# Nanobody substitutions against a halobacterial cupin domain-containing protein

The target was a cupin domain-containing protein from Halobacteria.

Target sequence: METIQFDALELDAVEQDDPNAHWLAGFPFSSDRPGETTMESTDYTVVYNELDPGAHIGTHRDGSDELLIVLAGTVEAVVGSETATVDAGTLTVIPADTDHTVRNIGSETARMVGLFGAAPVDSTFESEPTLSDGD

Starting nanobody, numbered sequentially along the chain: EVQLLESGGGEVQPGGSLRLSCAASGFTFSDYYMSWYRQAPGKQREWVSHILNNGFTLYAESVKGRFTISRDNAKNTLYLQMSSLRAEDTAVYYCARLPESGFGRPDVWGQGTLVTVKP

All structures were modeled, so every effect on binding is a prediction rather than a measurement.

## CDR2 position 58 and CDR3 position 102

The first step changed binder leucine 58 to phenylalanine in CDR2, and the variant scored below the starting design, which remained the template. Leu58 had rested against target Phe125 and Pro129. The variant could not be placed reliably on the target, so crowding by the larger ring was only a possible explanation.

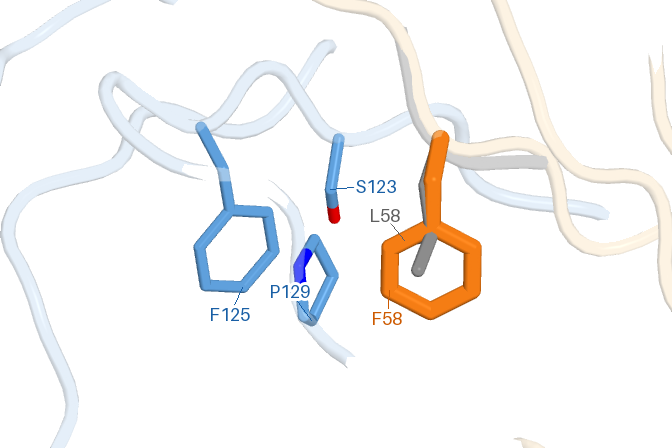
Leucine 58 to phenylalanine, with the old side chain in gray, the new one in orange, and target Ser123, Phe125 and Pro129 in blue. Throughout, dashed lines are the polar contacts of just the one model drawn; the text follows the consensus of the predictions, so the two can differ.

In CDR3, glycine 102 to methionine was predicted to be deleterious and was not kept. Gly102 had only grazed target Asp12 and Leu131, and modeling gave no dependable binding arrangement with methionine in its place.

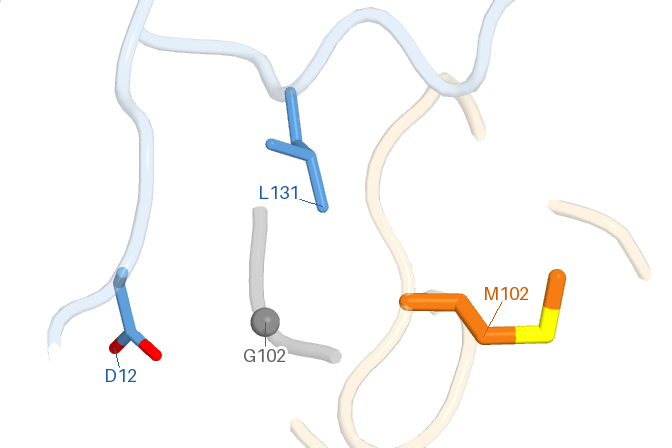
Glycine 102 to methionine, with the variant laid onto the earlier design's pose near target Asp12 and Leu131.

Glycine 102 to isoleucine also scored below the template and was discarded. The position of the binder again became uncertain. Since both a flexible and a branched side chain were unfavorable, the loop may have needed glycine's small size or backbone freedom near target Asp12 and Leu131.

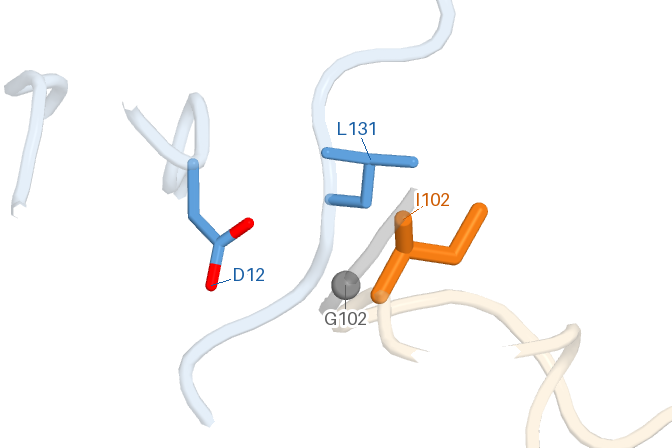
Glycine 102 to isoleucine beside target Asp12 and Leu131.

## CDR2 and CDR1 contacts with the target's strands and loops

Changing tyrosine 59 to glutamate in CDR2 was predicted to be neutral, leaving the template unchanged. Both residues formed backbone hydrogen bonds with target Ser123 and Phe125, which probably explained the tolerance. Tyrosine had leaned on target Asp122, whereas glutamate brought a like charge near it but hydrogen-bonded to Thr124. Contacts also shifted elsewhere, including loss of the salt bridge from binder Arg105 to target Asp135.

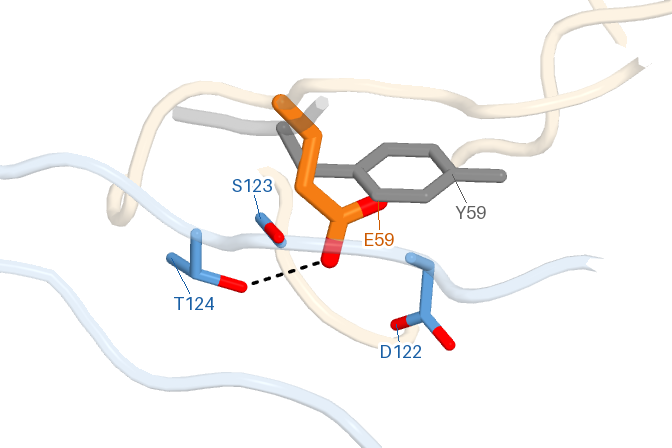
Tyrosine 59 to glutamate beside target Asp122, Ser123 and Thr124.

The CDR1 substitution tyrosine 33 to valine scored about level with the template and was not adopted. Tyr33 had packed against target Asp12 and hydrogen-bonded to it, while valine met Leu131 instead. The new hydrophobic contact may have offset the lost polar one, although other binder contacts changed too.

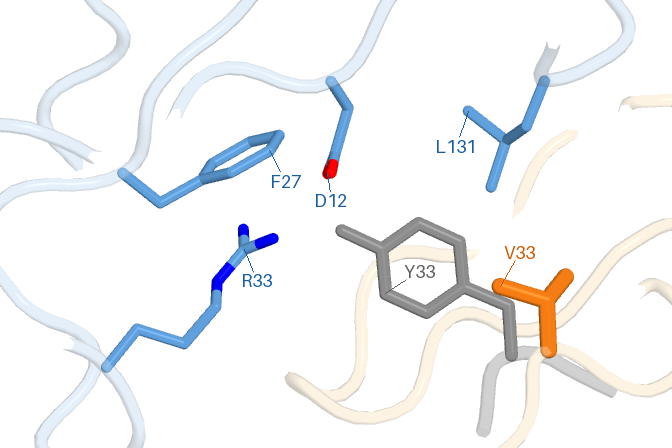
Tyrosine 33 to valine among target Asp12, Phe27, Arg33 and Leu131.

With the substitution of asparagine 54 to histidine in CDR2, the nanobody was predicted to bind more tightly and became the new template. Asn54 had scarcely reached target Phe27 and Phe29, whereas the histidine ring lay against Phe27 and Ser30. Binder Gly55 also gained a backbone hydrogen bond to target Val121, and binder Phe56 gained packing against Phe27 and Val47. The ring thus appeared to seat this stretch of CDR2 more fully.

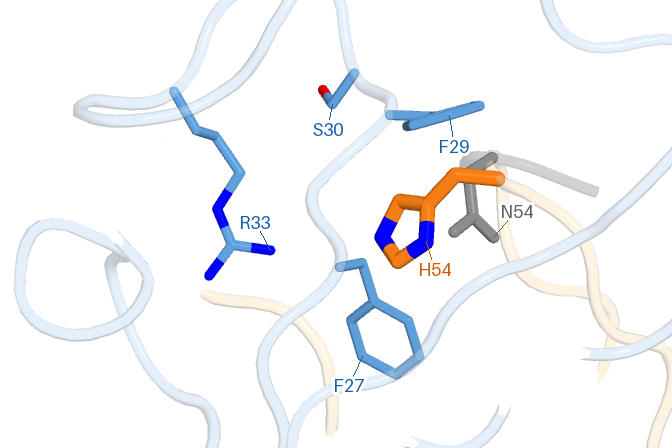
Asparagine 54 to histidine near target Phe27, Phe29, Ser30 and Arg33.

Leucine 58 to phenylalanine, repeated on the His54 template, was again predicted to be deleterious and was dropped. Leucine had contacted target Phe125 and Pro129, and once more the variant yielded no trustworthy complex. His54 evidently did not make a ring acceptable at position 58.

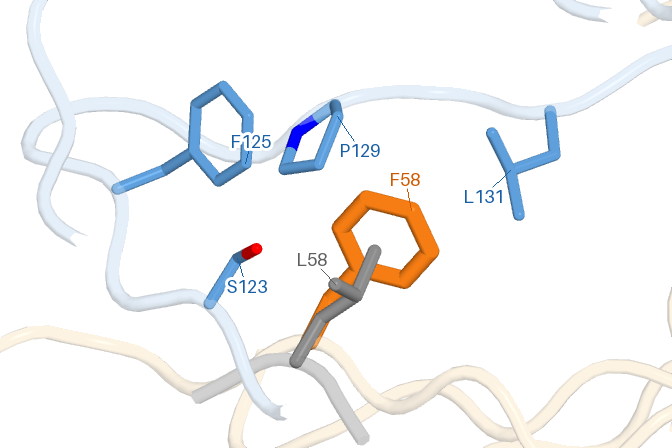
Leucine 58 to phenylalanine near target Ser123, Phe125, Pro129 and Leu131.

## CDR3 and the tip of CDR2

Serine 101 to histidine in CDR3 made no appreciable difference to predicted binding, and serine was retained. Serine had made only glancing contact with target Asp12, Arg33 and Leu131, and histidine was similarly marginal to Glu10, Asp12 and Arg33. The added ring apparently found no surface to engage.

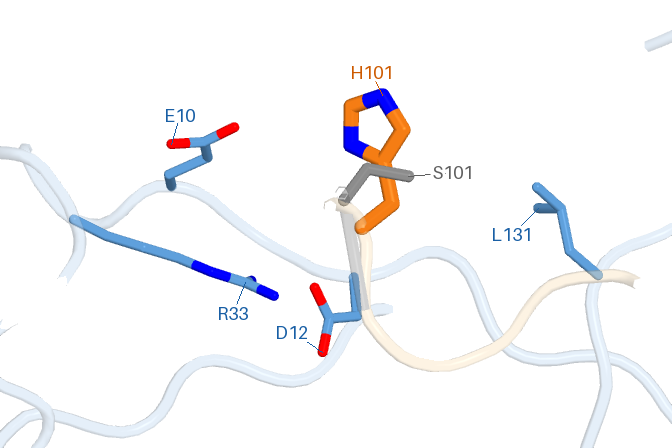
Serine 101 to histidine near target Glu10, Asp12, Arg33 and Leu131.

The next step combined phenylalanine 56 to tryptophan in CDR2 with glycine 104 to alanine in CDR3; the pair was predicted to be neutral and was not carried forward. Trp56 covered the same target patch as phenylalanine (Phe27, Thr45, Val47, Phe116 and Val121) and added hydrogen bonds to Ser123 and the Val121 backbone. Ala104 packed against target Leu131, which glycine had only brushed. However, binder Gly55 and Thr57 lost their hydrogen bonds to target Val121 and Asp122, respectively, so gains and losses may have canceled.

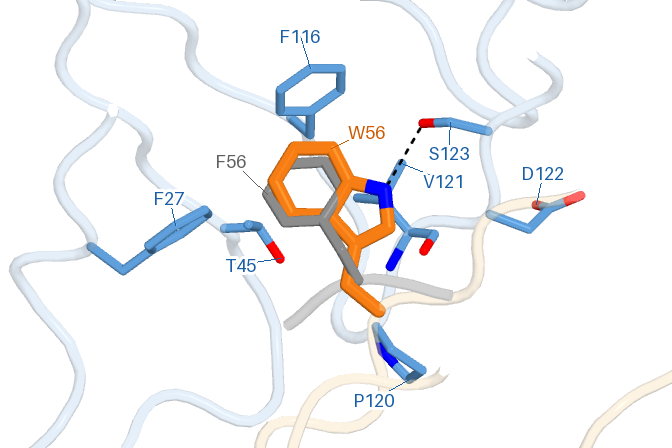
Phenylalanine 56 to tryptophan among target residues including Phe27, Thr45, Phe116, Val121 and Ser123.

Together, asparagine 53 to isoleucine in CDR2 and phenylalanine 103 to serine in CDR3 scored above the template, and both were carried forward. Asn53 had lacked a stable target contact, and Ile53 only skimmed Ser30 and Asp32. Phe103 had packed against target Asp12, Val14, Pro129, Thr130 and Leu131, whereas Ser103 just reached Ser132. Meanwhile, binder Tyr33 gained contact with target Leu131, as did binder Ser101 with Asp133. Removing the ring may have let CDR3 settle differently, but neither substitution could be credited alone.

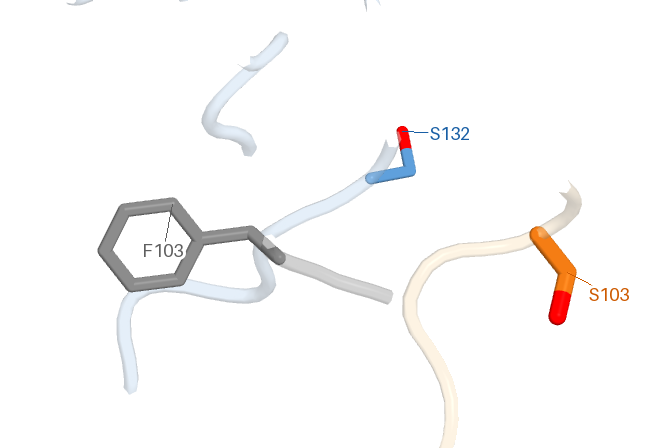
Phenylalanine 103 to serine near target Ser132, with the old binder laid onto the new pose.

A variant pairing phenylalanine 56 to isoleucine with glycine 104 to phenylalanine was predicted to bind far more weakly and was rejected. Ile56 kept contact with target Phe27 but lost Thr45, Val47, Phe116 and Val121. Phe104 gained packing against target Glu15, Thr130, Leu131 and Ser132. Uncovering the largely hydrophobic patch beneath position 56 was a plausible cause, although replacing the CDR3 glycine with a bulky ring could also have contributed.

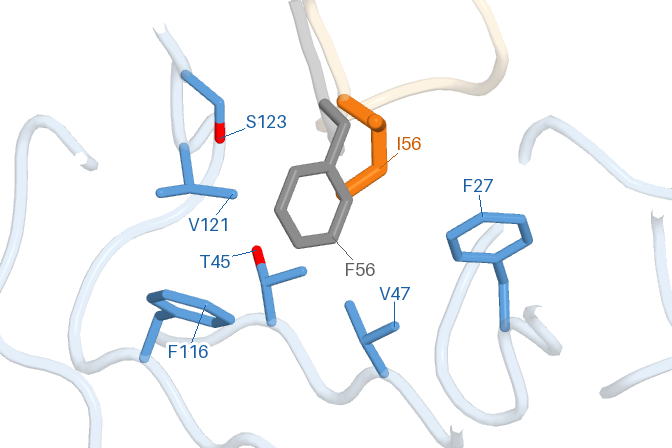
Phenylalanine 56 to isoleucine among target Phe27, Thr45, Val47, Phe116, Val121 and Ser123.

Isoleucine 53 to threonine scored on a par with the template, so Ile53 stayed. Its faint contacts with target Ser30 and Asp32 gave way to no persistent contact, suggesting that this side chain contributed little directly.

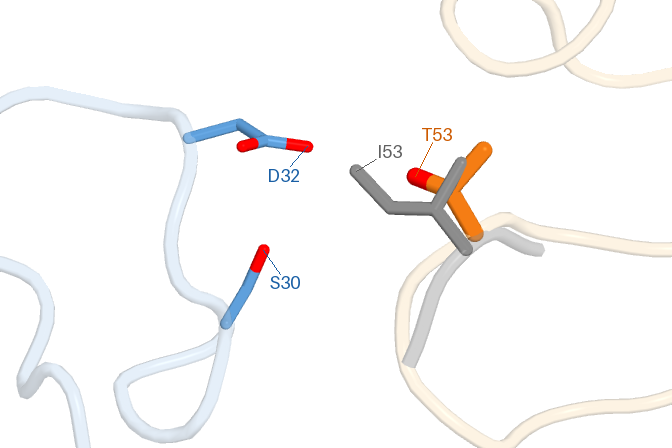
Isoleucine 53 to threonine near target Ser30 and Asp32.

## Contacts along the target's C-terminal segment

Shortening leucine 58 to alanine in CDR2 was predicted to be strongly deleterious, and leucine was kept. Both side chains touched target Phe125, so the contact partners alone did not explain the size of the effect. Alanine presumably buried less of that ring. Taken with the phenylalanine results, this suggested a site closely matched to leucine's size and shape.

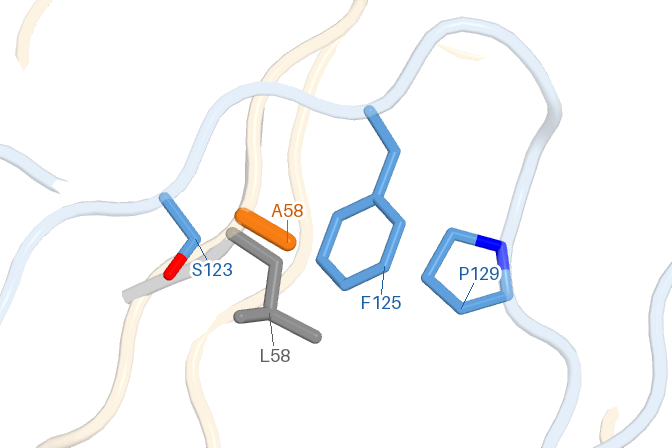
Leucine 58 to alanine beside target Ser123, Phe125 and Pro129.

At the start of CDR2, histidine 50 to arginine scored below the template and was not retained. Arginine preserved the hydrogen bond to the backbone of target Pro129 and added a salt bridge with Glu128. However, the binder's framework residue Trp47 lost its packing against target Phe125. The long side chain may have disturbed this neighboring contact at a cost greater than the charge pair repaid.

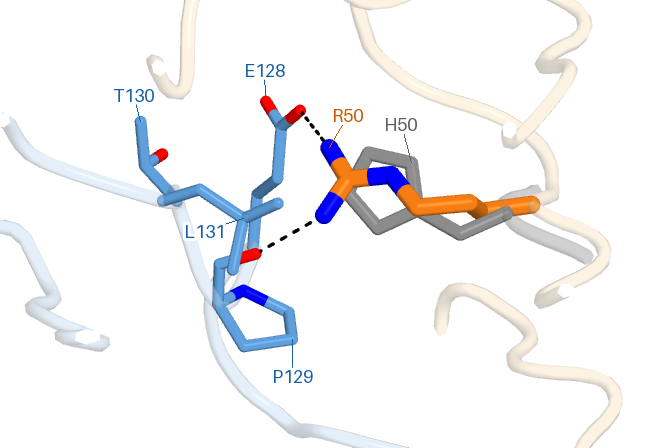
Histidine 50 to arginine beside target Glu128, Pro129, Thr130 and Leu131.

When serine 101 to phenylalanine was combined with serine 103 to phenylalanine, the design scored far below the template and was set aside. Ser101 had packed against target Asp133, while Ser103 had lightly touched Ser132. Phe101 merely grazed target Glu10 and Asp12, and Phe103 brushed Leu131, Ser132 and Asp133 without recovering its original packing. The rings probably added poorly buried bulk to CDR3, though their separate effects were unresolved.

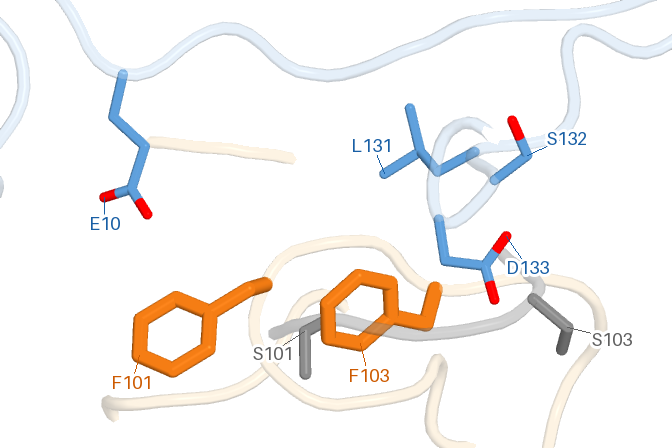
Serine 101 to phenylalanine and serine 103 to phenylalanine near target Glu10, Leu131, Ser132 and Asp133.

Threonine 57 to asparagine in CDR2 was predicted to be beneficial and entered the template. Both residues paired through their backbone with target Val121 and Ser123 and hydrogen-bonded to Asp122, so the contacts did not explain the gain. Binder Ser101 lost its packing against target Asp133, suggesting that this contact was dispensable.

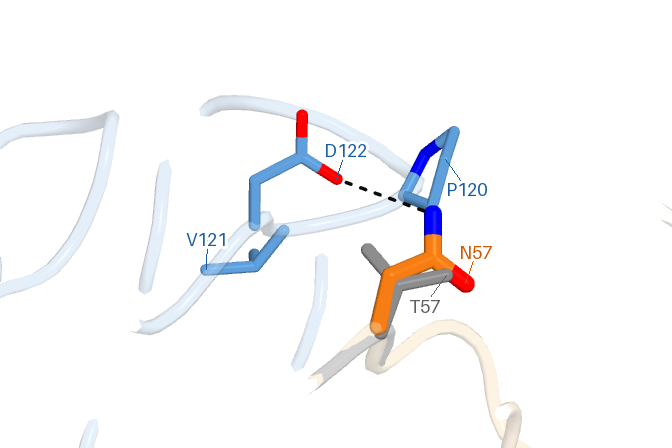
Threonine 57 to asparagine beside target Pro120, Val121 and Asp122.

## The whole interface

The best design carried asparagine 53 to isoleucine, asparagine 54 to histidine, threonine 57 to asparagine and phenylalanine 103 to serine. It scored far above the starting nanobody, and its interface was modeled with confidence.

Final sequence: EVQLLESGGGEVQPGGSLRLSCAASGFTFSDYYMSWYRQAPGKQREWVSHILIHGFNLYAESVKGRFTISRDNAKNTLYLQMSSLRAEDTAVYYCARLPESGSGRPDVWGQGTLVTVKP

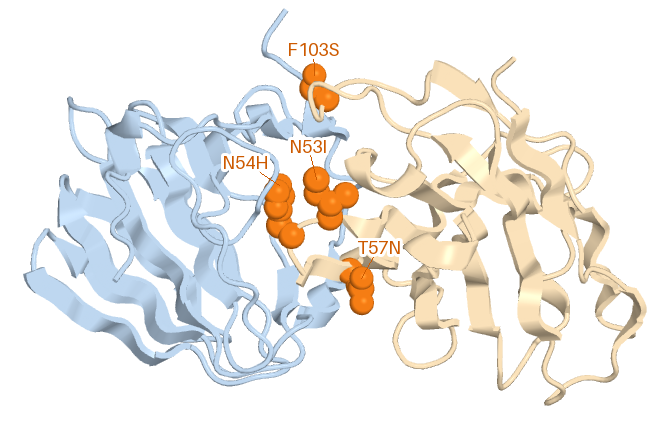
The whole final complex, with the target in pale blue, the binder in pale orange, and side chains that differ from the start as orange spheres.

The predictions favored an interface built around CDR2, with the backbone of binder residues 55, 57 and 59 hydrogen-bonded along target Val121, Ser123 and Phe125. They preferred histidine to asparagine at position 54, against target Phe27, and asparagine to threonine at 57. Position 56 appeared to need an aromatic ring spanning the target patch around Phe27, Val47, Phe116 and Val121, while position 58 favored a medium-sized aliphatic residue, leucine, against target Phe125. Histidine was preferred at position 50, near the unvaried framework residues Tyr37 and Trp47, which engaged target Glu128. Binder positions 33, 53 and 59 tolerated the alternatives examined.

In CDR3, the predictions favored small residues at positions 101 to 104, particularly glycine at 102, although histidine was tolerated at 101. They argued against methionine or isoleucine at 102, paired phenylalanines at 101 and 103, isoleucine at 56 combined with phenylalanine at 104, alanine or phenylalanine at 58, and arginine at 50 despite its added salt bridge.